Designing a nanobody against a DUF7264 domain protein

A tryptophan set in a β-strand is the most distinctive residue of the site considered here, on a DUF7264 domain-containing protein from Actinomycetes.

Target: MLGWRAIHEDINLGQGDFIASRINPGGALPPGASAEIIWDTTPAPTTWTGAIDGDTVSWREEKEDVADIPHGTPFTAWLHYPNAETETDDDYEWIIGRGVRDPRP

Starting nanobody: EVQLVESGGGLVQPGGSLRLSCTASGMISSSNRMGWYRQAPGNQRELAATINGNGDTSYADSVKGRFTISRDKNTVYLQMNSLKPEDTAVYYCHLRLFGFRPSDDQYWGQGTQVTVSS

Backbone model:
């Protein structure tokens, strides 16, 4: 298989804070790397920035910010690797999915 | 248009300290990464340190424990302690903006010379 292949997975949205982590199967991320969940919200996208510790990316988002994401909103989780040779990042789609919310009356 | 304004370079003796600063002017998104790269003569540009909008930091192994990156809104600082001749380089401020689509919204300062010499 050629090229990077994203994982297809939804994010469970609730009424509480979003606290999640994901291990990079490729190992530790290099210095200067970043990881972002970017939501296709209107009128402008919403970004949740991940914290990197070795091979683990974690997110902590306050419930007020989680509530701003409508059910069914698409997202991409990106990995951005610095590349000093090109003076740009190498950008990889890590996870693609939608936010899903359990309804409560 | 975003502009990066750098200051703080200079000449110091080995073991000395310098503090670099860089301010991003203009409108930047809250999701970003700022940092410092350096380039010694004859070498490729290399990462020294980064800090994102959440305050998470990352360092090259060659500077860990000696350099500290910090941030106040759109201004990034690099405190360089225990400087060695090997730290001699031009230091470039760098800004990457993150949005829904990947982009080449990266900005570079013009560079600040740091020289560590007896």
């Amino acid at each position: 298989m050629l090229g990077w292949r994203a994982i297809h997975e939804d994010i469970n949205l609730g009424q509480g804070d979003f606290i999640a982590s994901r291990i990079n199967p490729g190992g530790a991320l290099p210095p200067g790397a970043s990881a972002e969940i970017i939501w296709d919200t209107t009128p402008a996208p919403t970004t949740w920035t991940g914290a990197i510790d070795g091979d683990t990316v974690s997110w902590r988002e306050e419930k007020e910010d989680v509530a701003d994401i409508p059910h069914g909103t698409p997202f991409t989780a990106w990995l951005h690797y610095p590349n000093a040779e090109t003076e740009t990042d190498d950008d990889y789609e890590w996870i693609i999915g939608r936010g899903v919310r359990d309804p409560r009356p | 248009e975003v502009q990066l304004v750098e200051s703080g370079g200079g000449l110091v003796q080995p073991g000395g300290s310098l503090r670099l600063s860089c301010t991003a002017s203009g409108m930047i998104s809250s999701s970003n990464r700022m940092g410092w790269y350096r380039q010694a003569p004859g070498n490729q540009r290399e990462l020294a340190a980064t800090i994102n909008g959440n305050g998470d930091t990352s360092y090259a192994d060659s500077v860990k424990g000696r350099f500290t990156i910090s941030r106040d809104k759109n201004t990034v600082y690099l405190q360089m302690n225990s400087l060695k001749p090997e730290d001699t380089a031009v230091y470039y401020c760098h800004l990457r903006l993150f949005g829904f689509r990947p982009s080449d919204d990266q900005y570079w300062g013009q560079g600040t010379q740091v020289t560590v010499s007896s």

That tryptophan is the target's Trp78. Numbering runs sequentially along each chain, without an antibody scheme. However plausible, all structures and binding effects here are computed, not measured.

Each mutant is compared with the parent, the best design so far, and its substitutions are dropped unless it becomes the new parent. Substituted residues are the nanobody's, in its binding loops CDR1 to CDR3; the partners they touch are the target's. The starting nanobody has no reliable modelled placement, so its contacts are unknown.

1. What does Asn54Leu/Phe98Gln/Phe100Asn/Pro102Ala do? It adds a hydrophobic residue to CDR2 and removes two aromatic rings and a proline from CDR3. Prediction: the mutant is less likely to bind, by the model. Its placement stays uncertain, so no contact explains why.

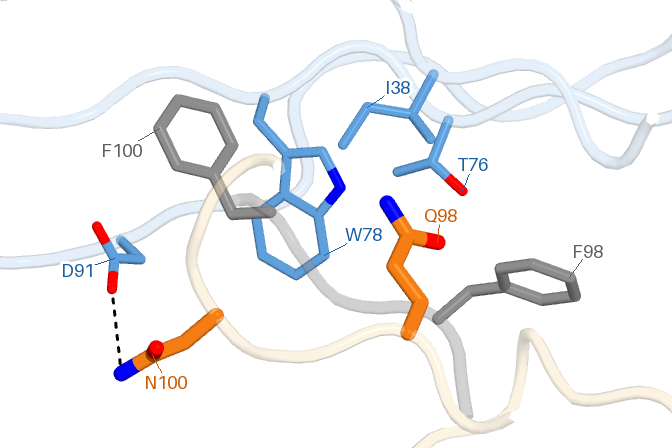
Phe100Asn/Phe98Gln, old binder overlaid on the new pose, with old side chains gray, new ones orange, and target Ile38, Thr76, Trp78 and Asp91 blue. Here and below, any dashes link polar atoms that lie close in one sampled model; a bond that most other predictions lack is treated as absent in the text.

2. How does Arg33His/Pro102Phe fare? It trades a positive charge in CDR1 for a mostly neutral ring and makes a CDR3 position aromatic. Prediction: it is a poorer predicted binder, with no dependable interface to inspect.

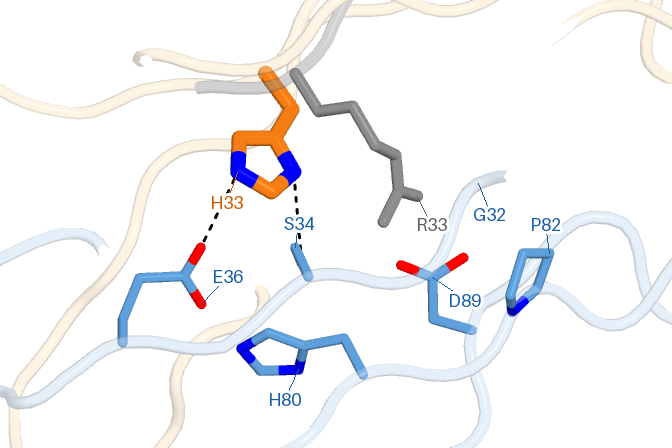
Arg33His, with target Gly32, Ser34, His80 and Asp89.

3. What follows from Asn54Ile/Phe98Tyr/Pro102His/Asp104Gln? CDR2 gains a branched hydrophobic residue, while CDR3 gains polar rings and sheds an acid. Prediction: the set is computed to be unfavorable. The structure is too uncertain to supply a reason.

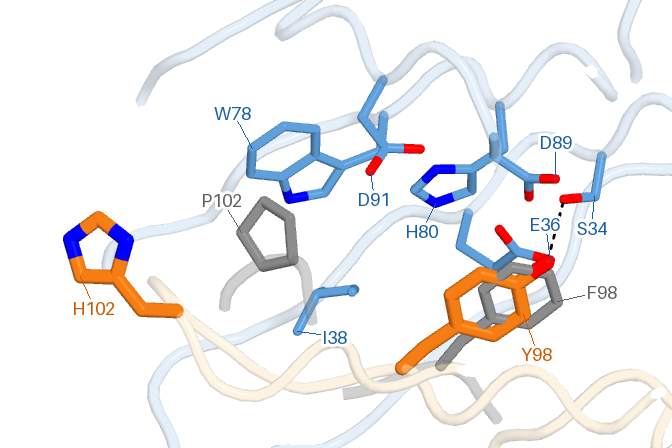
Phe98Tyr/Pro102His, with target Glu36, Trp78, His80 and Asp91.

4. What if only CDR1 and CDR2 change, through Ser31Lys/Arg33Asn/Ser58Gly/Tyr59Leu? This moves a positive charge two positions and removes two hydroxyls. Prediction: the mutant is predicted to bind more weakly, again without a settled position on the target.

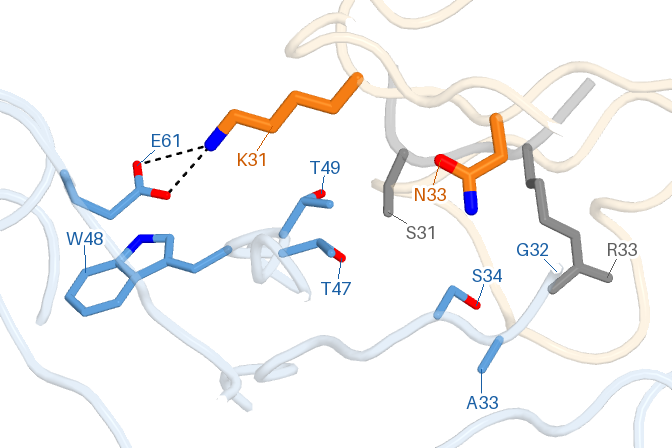
Arg33Asn/Ser31Lys, with target Gly32, Ser34, Thr47 and Glu61.

5. How does Ser58Arg/Tyr59Glu/Phe100Leu compare? It places opposite charges side by side in CDR2 and makes position 100 aliphatic. Prediction: a predicted loss, which no trustworthy contacts account for.

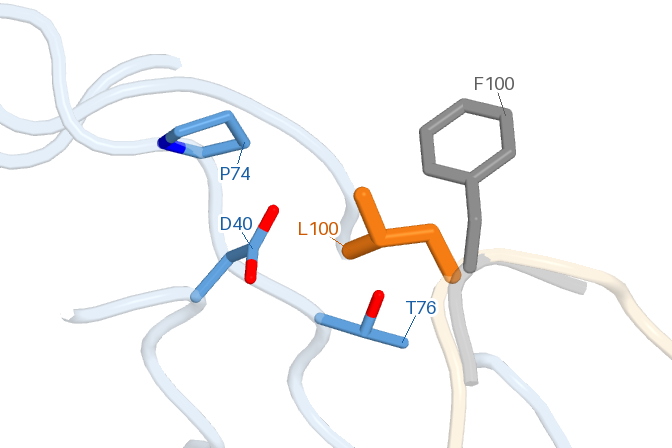
Phe100Leu, old binder overlaid on the new pose, with target Asp40, Pro74 and Thr76.

6. What is the effect of Arg33Phe/Pro102Val? Both new side chains are hydrophobic. Prediction: the pair is computed to be unfavorable, and where the nanobody sits remains unresolved.

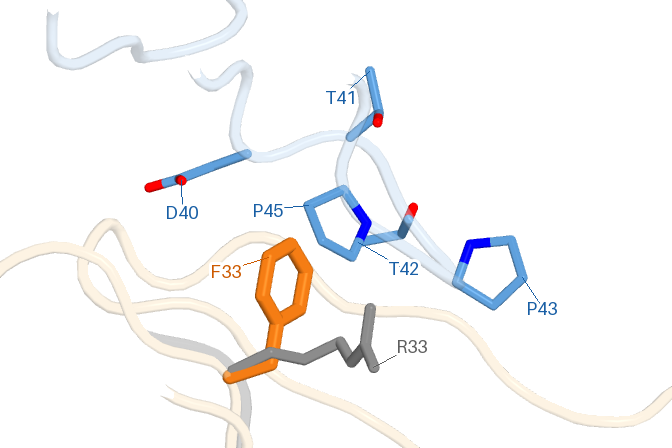
Arg33Phe, old binder overlaid on the new pose, with target Asp40, Thr41, Pro43 and Pro45.

7. What does Arg96Gln/Phe98Ser/Gly99Arg/Asp104Arg bring? CDR3 becomes more positive and loses a ring. Prediction: by the model, binding is less likely. No clear interface emerges, suggesting that net positive charge is not enough for this acidic target.

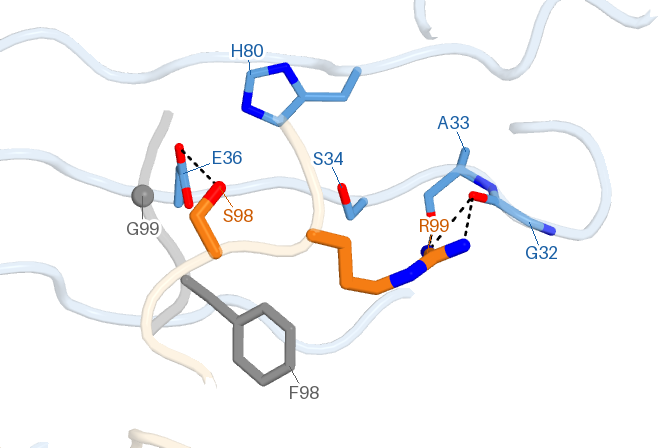
Gly99Arg/Phe98Ser, old binder overlaid on the new pose, with target Ser34, Glu36 and His80.

8. What follows from Asn52Leu/Arg96Lys/Phe100Trp/Gln106His? It keeps the charge at 96 and enlarges the ring at 100; the old residues have no known partners. Prediction: a large predicted gain, and this mutant becomes the parent. In a now well-defined complex, Trp100 lies against Ile38, Trp39, Asp40, Pro45, Pro74 and Phe75. Lys96 touches His80 and forms salt bridges with Asp89 and Asp91, His106 meets Thr88 and Asp89, and Leu52 rests on Ser34. A broad ring on a mostly hydrophobic patch and an amine beside two acids probably anchor CDR3, though no single substitution can take the credit.

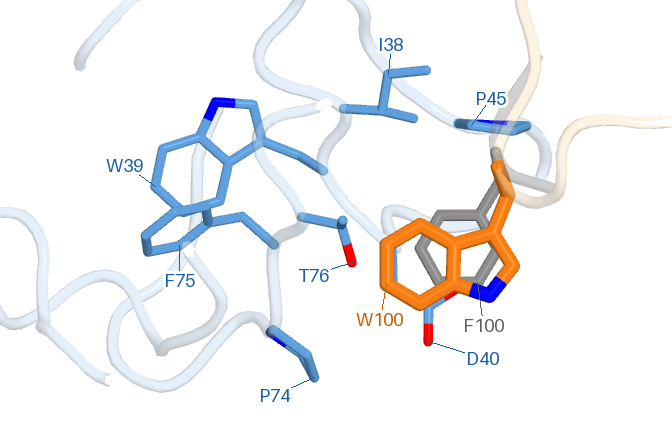
Phe100Trp, with target Ile38, Trp39, Pro45, Pro74 and Phe75.

9. How does Trp100Glu/Asp104Ser fare? Trp100 covers the hydrophobic patch, while Asp104 has no lasting partner. Prediction: the mutant is predicted to bind more weakly. Neither new residue holds a contact. The nanobody's Leu52 leaves Ser34, its Pro102 leaves Trp78, its Lys96 loses the Asp89 salt bridge, and its Asp105 nears the like-charged Asp91. A carboxylate probably suits the patch poorly.

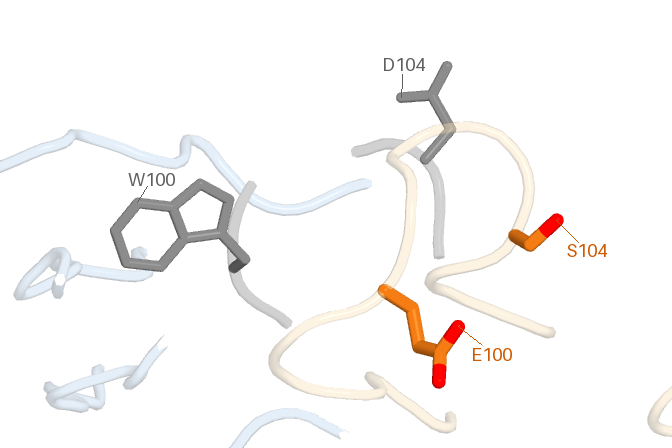
Trp100Glu/Asp104Ser, old binder overlaid on the new pose, with no target residue near enough to draw.

10. What does Leu52His/Lys96Arg/Trp100Phe/His106Ser do? In the parent, Leu52 touches Ser34, Lys96 meets His80 and both aspartates, Trp100 covers the patch, and His106 meets Thr88 and Asp89. Prediction: it is a far poorer predicted binder. His52 hydrogen-bonds to Glu36, and Phe100 keeps the patch and adds a backbone hydrogen bond to Trp78. Arg96 keeps both salt bridges but leaves His80, and Ser106 only grazes the target. Thinner packing at 96 and 106 may outweigh the new bonds.

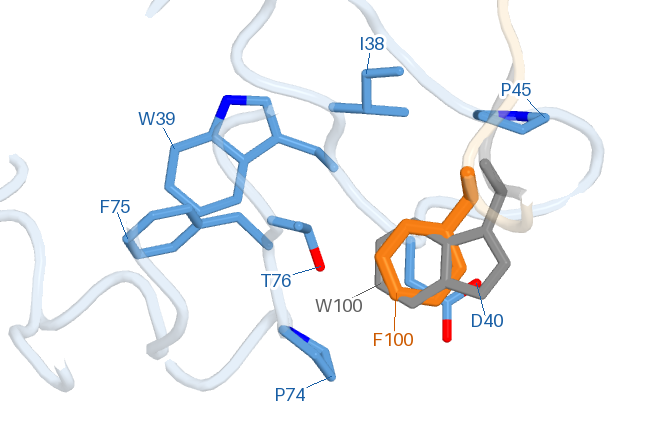
Trp100Phe, with target Ile38, Trp39, Pro45, Pro74 and Phe75.

11. What comes of Arg33Pro/Asp56Gln/Tyr59Asn/Phe98Asn? Arg33 bonds to the Gly32 backbone and pairs with Asp89, Phe98 lies against Glu36 and His80, and the other two skim the surface. Prediction: a large predicted loss. Gln56 gains a hydrogen bond to the Ile52 backbone, but Pro33 only brushes Glu36 and Asn98 holds nothing. The nanobody's Thr50 and Ser58 also release Gly32. Losing the arginine's bonds and the ring's packing is the likely cost.

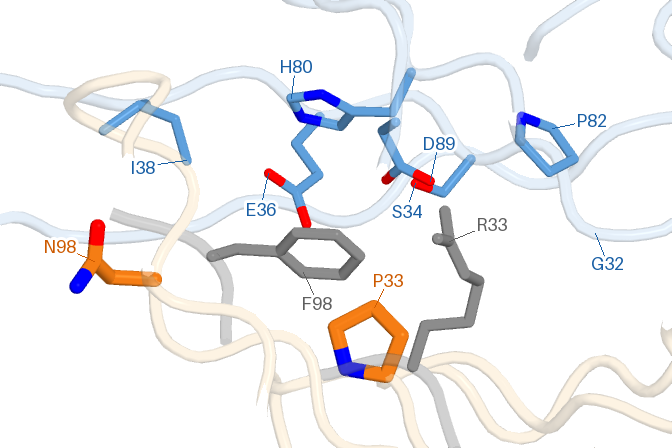
Arg33Pro/Phe98Asn, with target Gly32, Glu36, His80 and Asp89.

12. How does Asn54His/Tyr59Met/Pro102Lys compare? Asn54 and Tyr59 graze Thr49 and Pro31, respectively, while Pro102 rests on Trp78 and Asp91. Prediction: the mutant is much less likely to bind, by the model. His54 settles against Thr49 and the nanobody's Trp100 gains hydrogen bonds to Thr76, but Lys102 finds no partner and the nanobody's Arg33 releases Gly32. Proline probably both shapes the loop and fits the target's tryptophan.

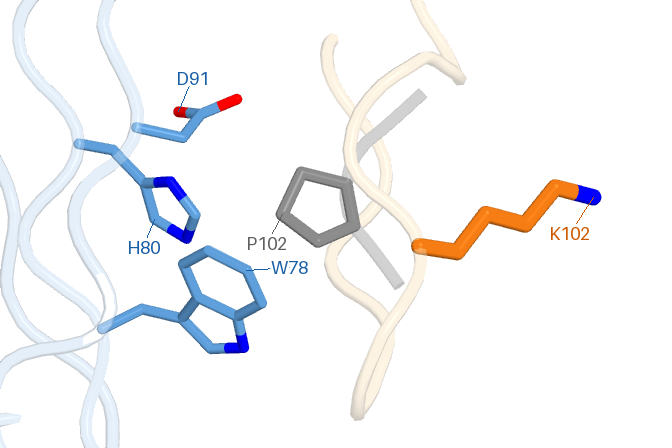
Pro102Lys, with target Trp78, His80 and Asp91.

13. What is the effect of Ser29Pro/Gly99Arg/Trp100Phe? Ser29 has no regular partner, Gly99 brushes Ile38 and Trp78, and Trp100 covers the patch. Prediction: the mutant is predicted to bind more tightly and becomes the parent. Phe100 holds the same patch and adds a backbone hydrogen bond to Trp78. Pro29 and Arg99 add no contacts, and the nanobody's Leu52 leaves Ser34. Phe100 made that bond in mutant 10 too, so contacts explain little; stiffer loops or added positive charge may contribute.

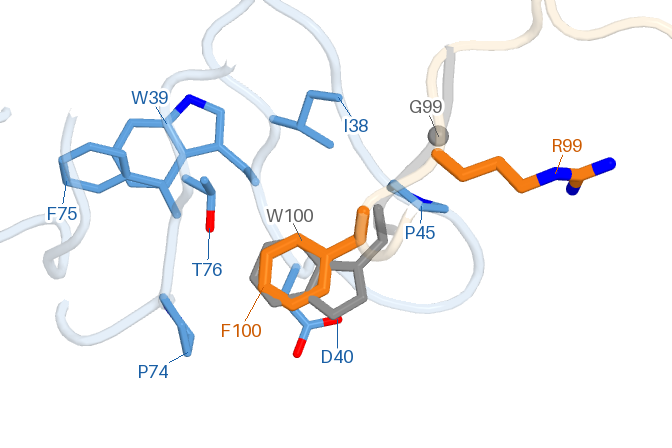
Trp100Phe/Gly99Arg, with target Ile38, Trp39, Asp40 and Phe75.

14. What does Gly53Ser/Lys96Arg/His106Gln bring? Gly53 has no stable contact, Lys96 meets His80 and both aspartates, and His106 touches Thr88 and bonds to the Asp89 backbone. Prediction: the set is computed to be strongly unfavorable. Ser53 stays unengaged, Arg96 again keeps the salt bridges but loses His80, and Gln106 retains only Thr88. As in mutant 10, fit seems to matter beyond charge, but 96 and 106 change together both times, so their effects cannot be separated.

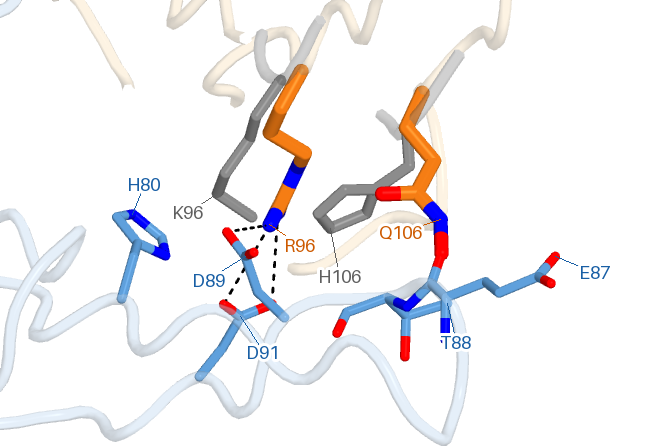
Lys96Arg/His106Gln, with target His80, Thr88, Asp89 and Asp91.

15. How does Tyr59Ile/Phe98Tyr/Phe100Tyr fare? Tyr59 skims Pro31, Phe98 lies against Glu36, Thr47 and His80, and Phe100 occupies the patch. Prediction: it is predicted to bind far more weakly. The model no longer places the nanobody reliably. Perhaps one or both rings lack room for a hydroxyl, though the change at 59 may also matter.

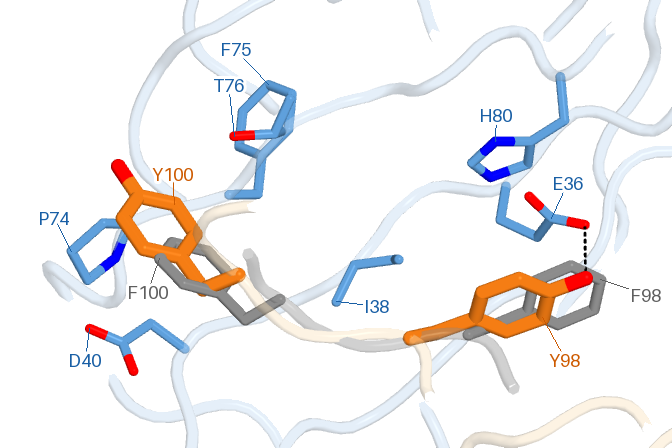
Phe100Tyr/Phe98Tyr, with target Glu36, Ile38, Phe75 and His80.

16. What follows from Arg33Ser/Asn54Val/Phe98Arg? Arg33 hydrogen-bonds to Ser34 and the backbones of Gly32 and His80, and pairs with Asp89. Asn54 grazes Thr49, and Phe98 touches Glu36, Thr47 and His80. Prediction: a large predicted loss. The complex becomes ill-defined, plausibly because serine cannot span the arginine's network and a flexible cation cannot stand in for the ring at 98.

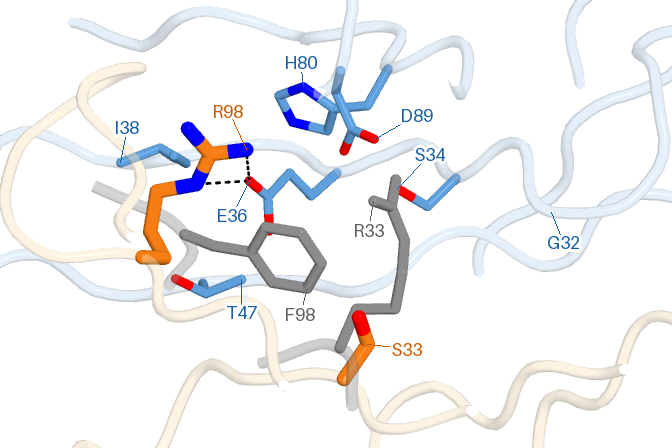
Phe98Arg/Arg33Ser, with target Gly32, Glu36, His80 and Asp89.

17. What does Thr50Val/Tyr59Phe/Phe98His do? Thr50 rests on Gly32, Tyr59 skims Pro31, and Phe98 meets Glu36, Thr47 and His80. Prediction: this is a much poorer predicted binder. Val50 and Phe59 keep the old contacts, while His98 hydrogen-bonds to Glu36 but leaves Thr47. The nanobody's Arg33, Leu47 and Lys96 lose Ser34, Pro31 and His80, respectively. A smaller, polar ring may unsettle its neighbors, although it is not tested alone.

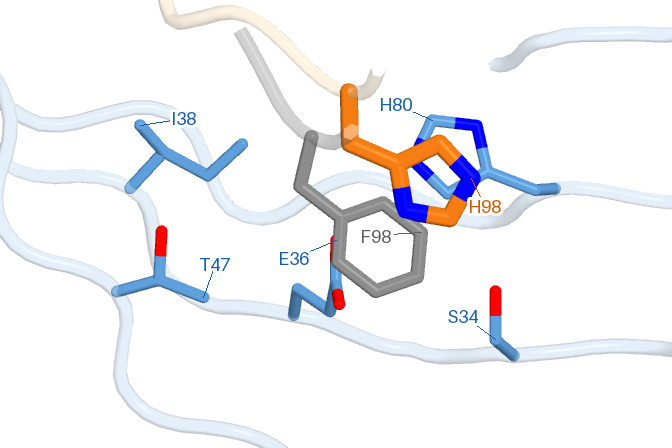
Phe98His, with target Ser34, Glu36, Thr47 and His80.

18. How does Phe100Trp/Asp104Asn compare? Phe100 occupies the patch and makes a backbone hydrogen bond to Trp78; Asp104 has no lasting partner. Prediction: the mutant is a better predicted binder and becomes the parent. Trp100 covers the same six residues without that bond, Asn104 stays free, and the nanobody's Leu52 regains Ser34. The larger ring, one less negative charge facing an acidic target, or both could be responsible.

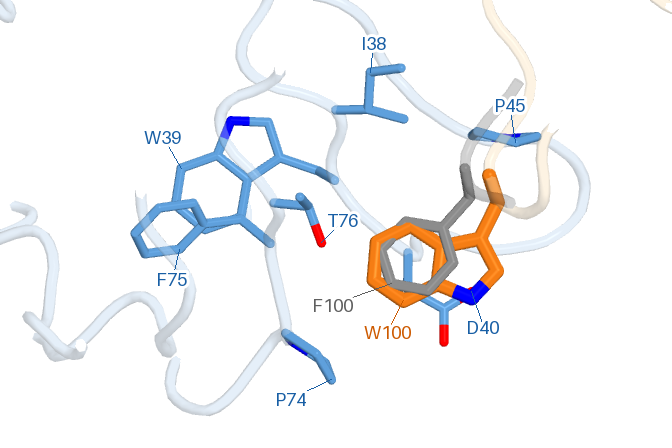
Phe100Trp, with target Ile38, Trp39, Pro45, Pro74 and Phe75.

Mutant 18 is the best design overall, a far better predicted binder than the start, with a confidently modelled interface. It carries Ser29Pro/Asn52Leu/Arg96Lys/Gly99Arg/Phe100Trp/Asp104Asn/Gln106His.

Final nanobody: EVQLVESGGGLVQPGGSLRLSCTASGMIPSSNRMGWYRQAPGNQRELAATILGNGDTSYADSVKGRFTISRDKNTVYLQMNSLKPEDTAVYYCHLKLFRWRPSNDHYWGQGTQVTVSS

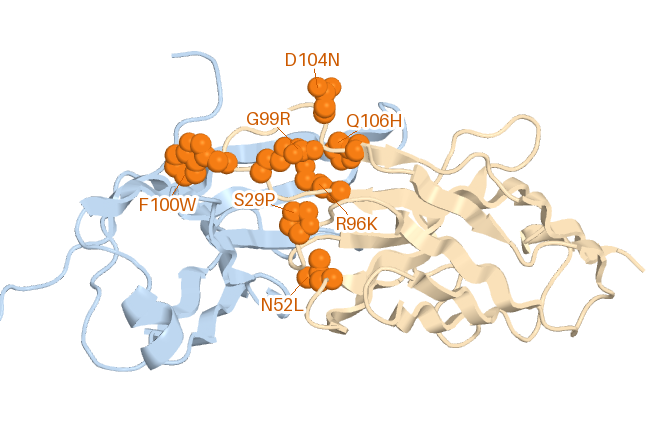
The final complex, target pale blue and nanobody pale orange, with side chains that differ from the start as orange spheres.

The predictions favor a CDR3 that combines rings with well-placed positive charge. They favor tryptophan or phenylalanine at 100 for the target's patch around Ile38, Trp39 and Phe75, phenylalanine at 98 against Glu36 and His80, and proline at 102 against Trp78. At the target's acidic stretch, they favor lysine at 96 for Asp89 and Asp91, together with histidine at 106.

Outside CDR3, they favor keeping arginine at 33 for its hydrogen bonds and salt bridge. The nanobody's Thr50, Leu52 and Ser58 add support at the target's Gly32 and Ser34, and its framework residues Arg45 and Trp108, never varied, hold the target's Glu87.

Because substitutions always come in groups, the cautions are inferences. The predictions argue against an acid at 100, polar replacements at 98, removing the nanobody's Arg33 or Pro102, and exchanging its Lys96 and His106 together, even when the salt bridges survive.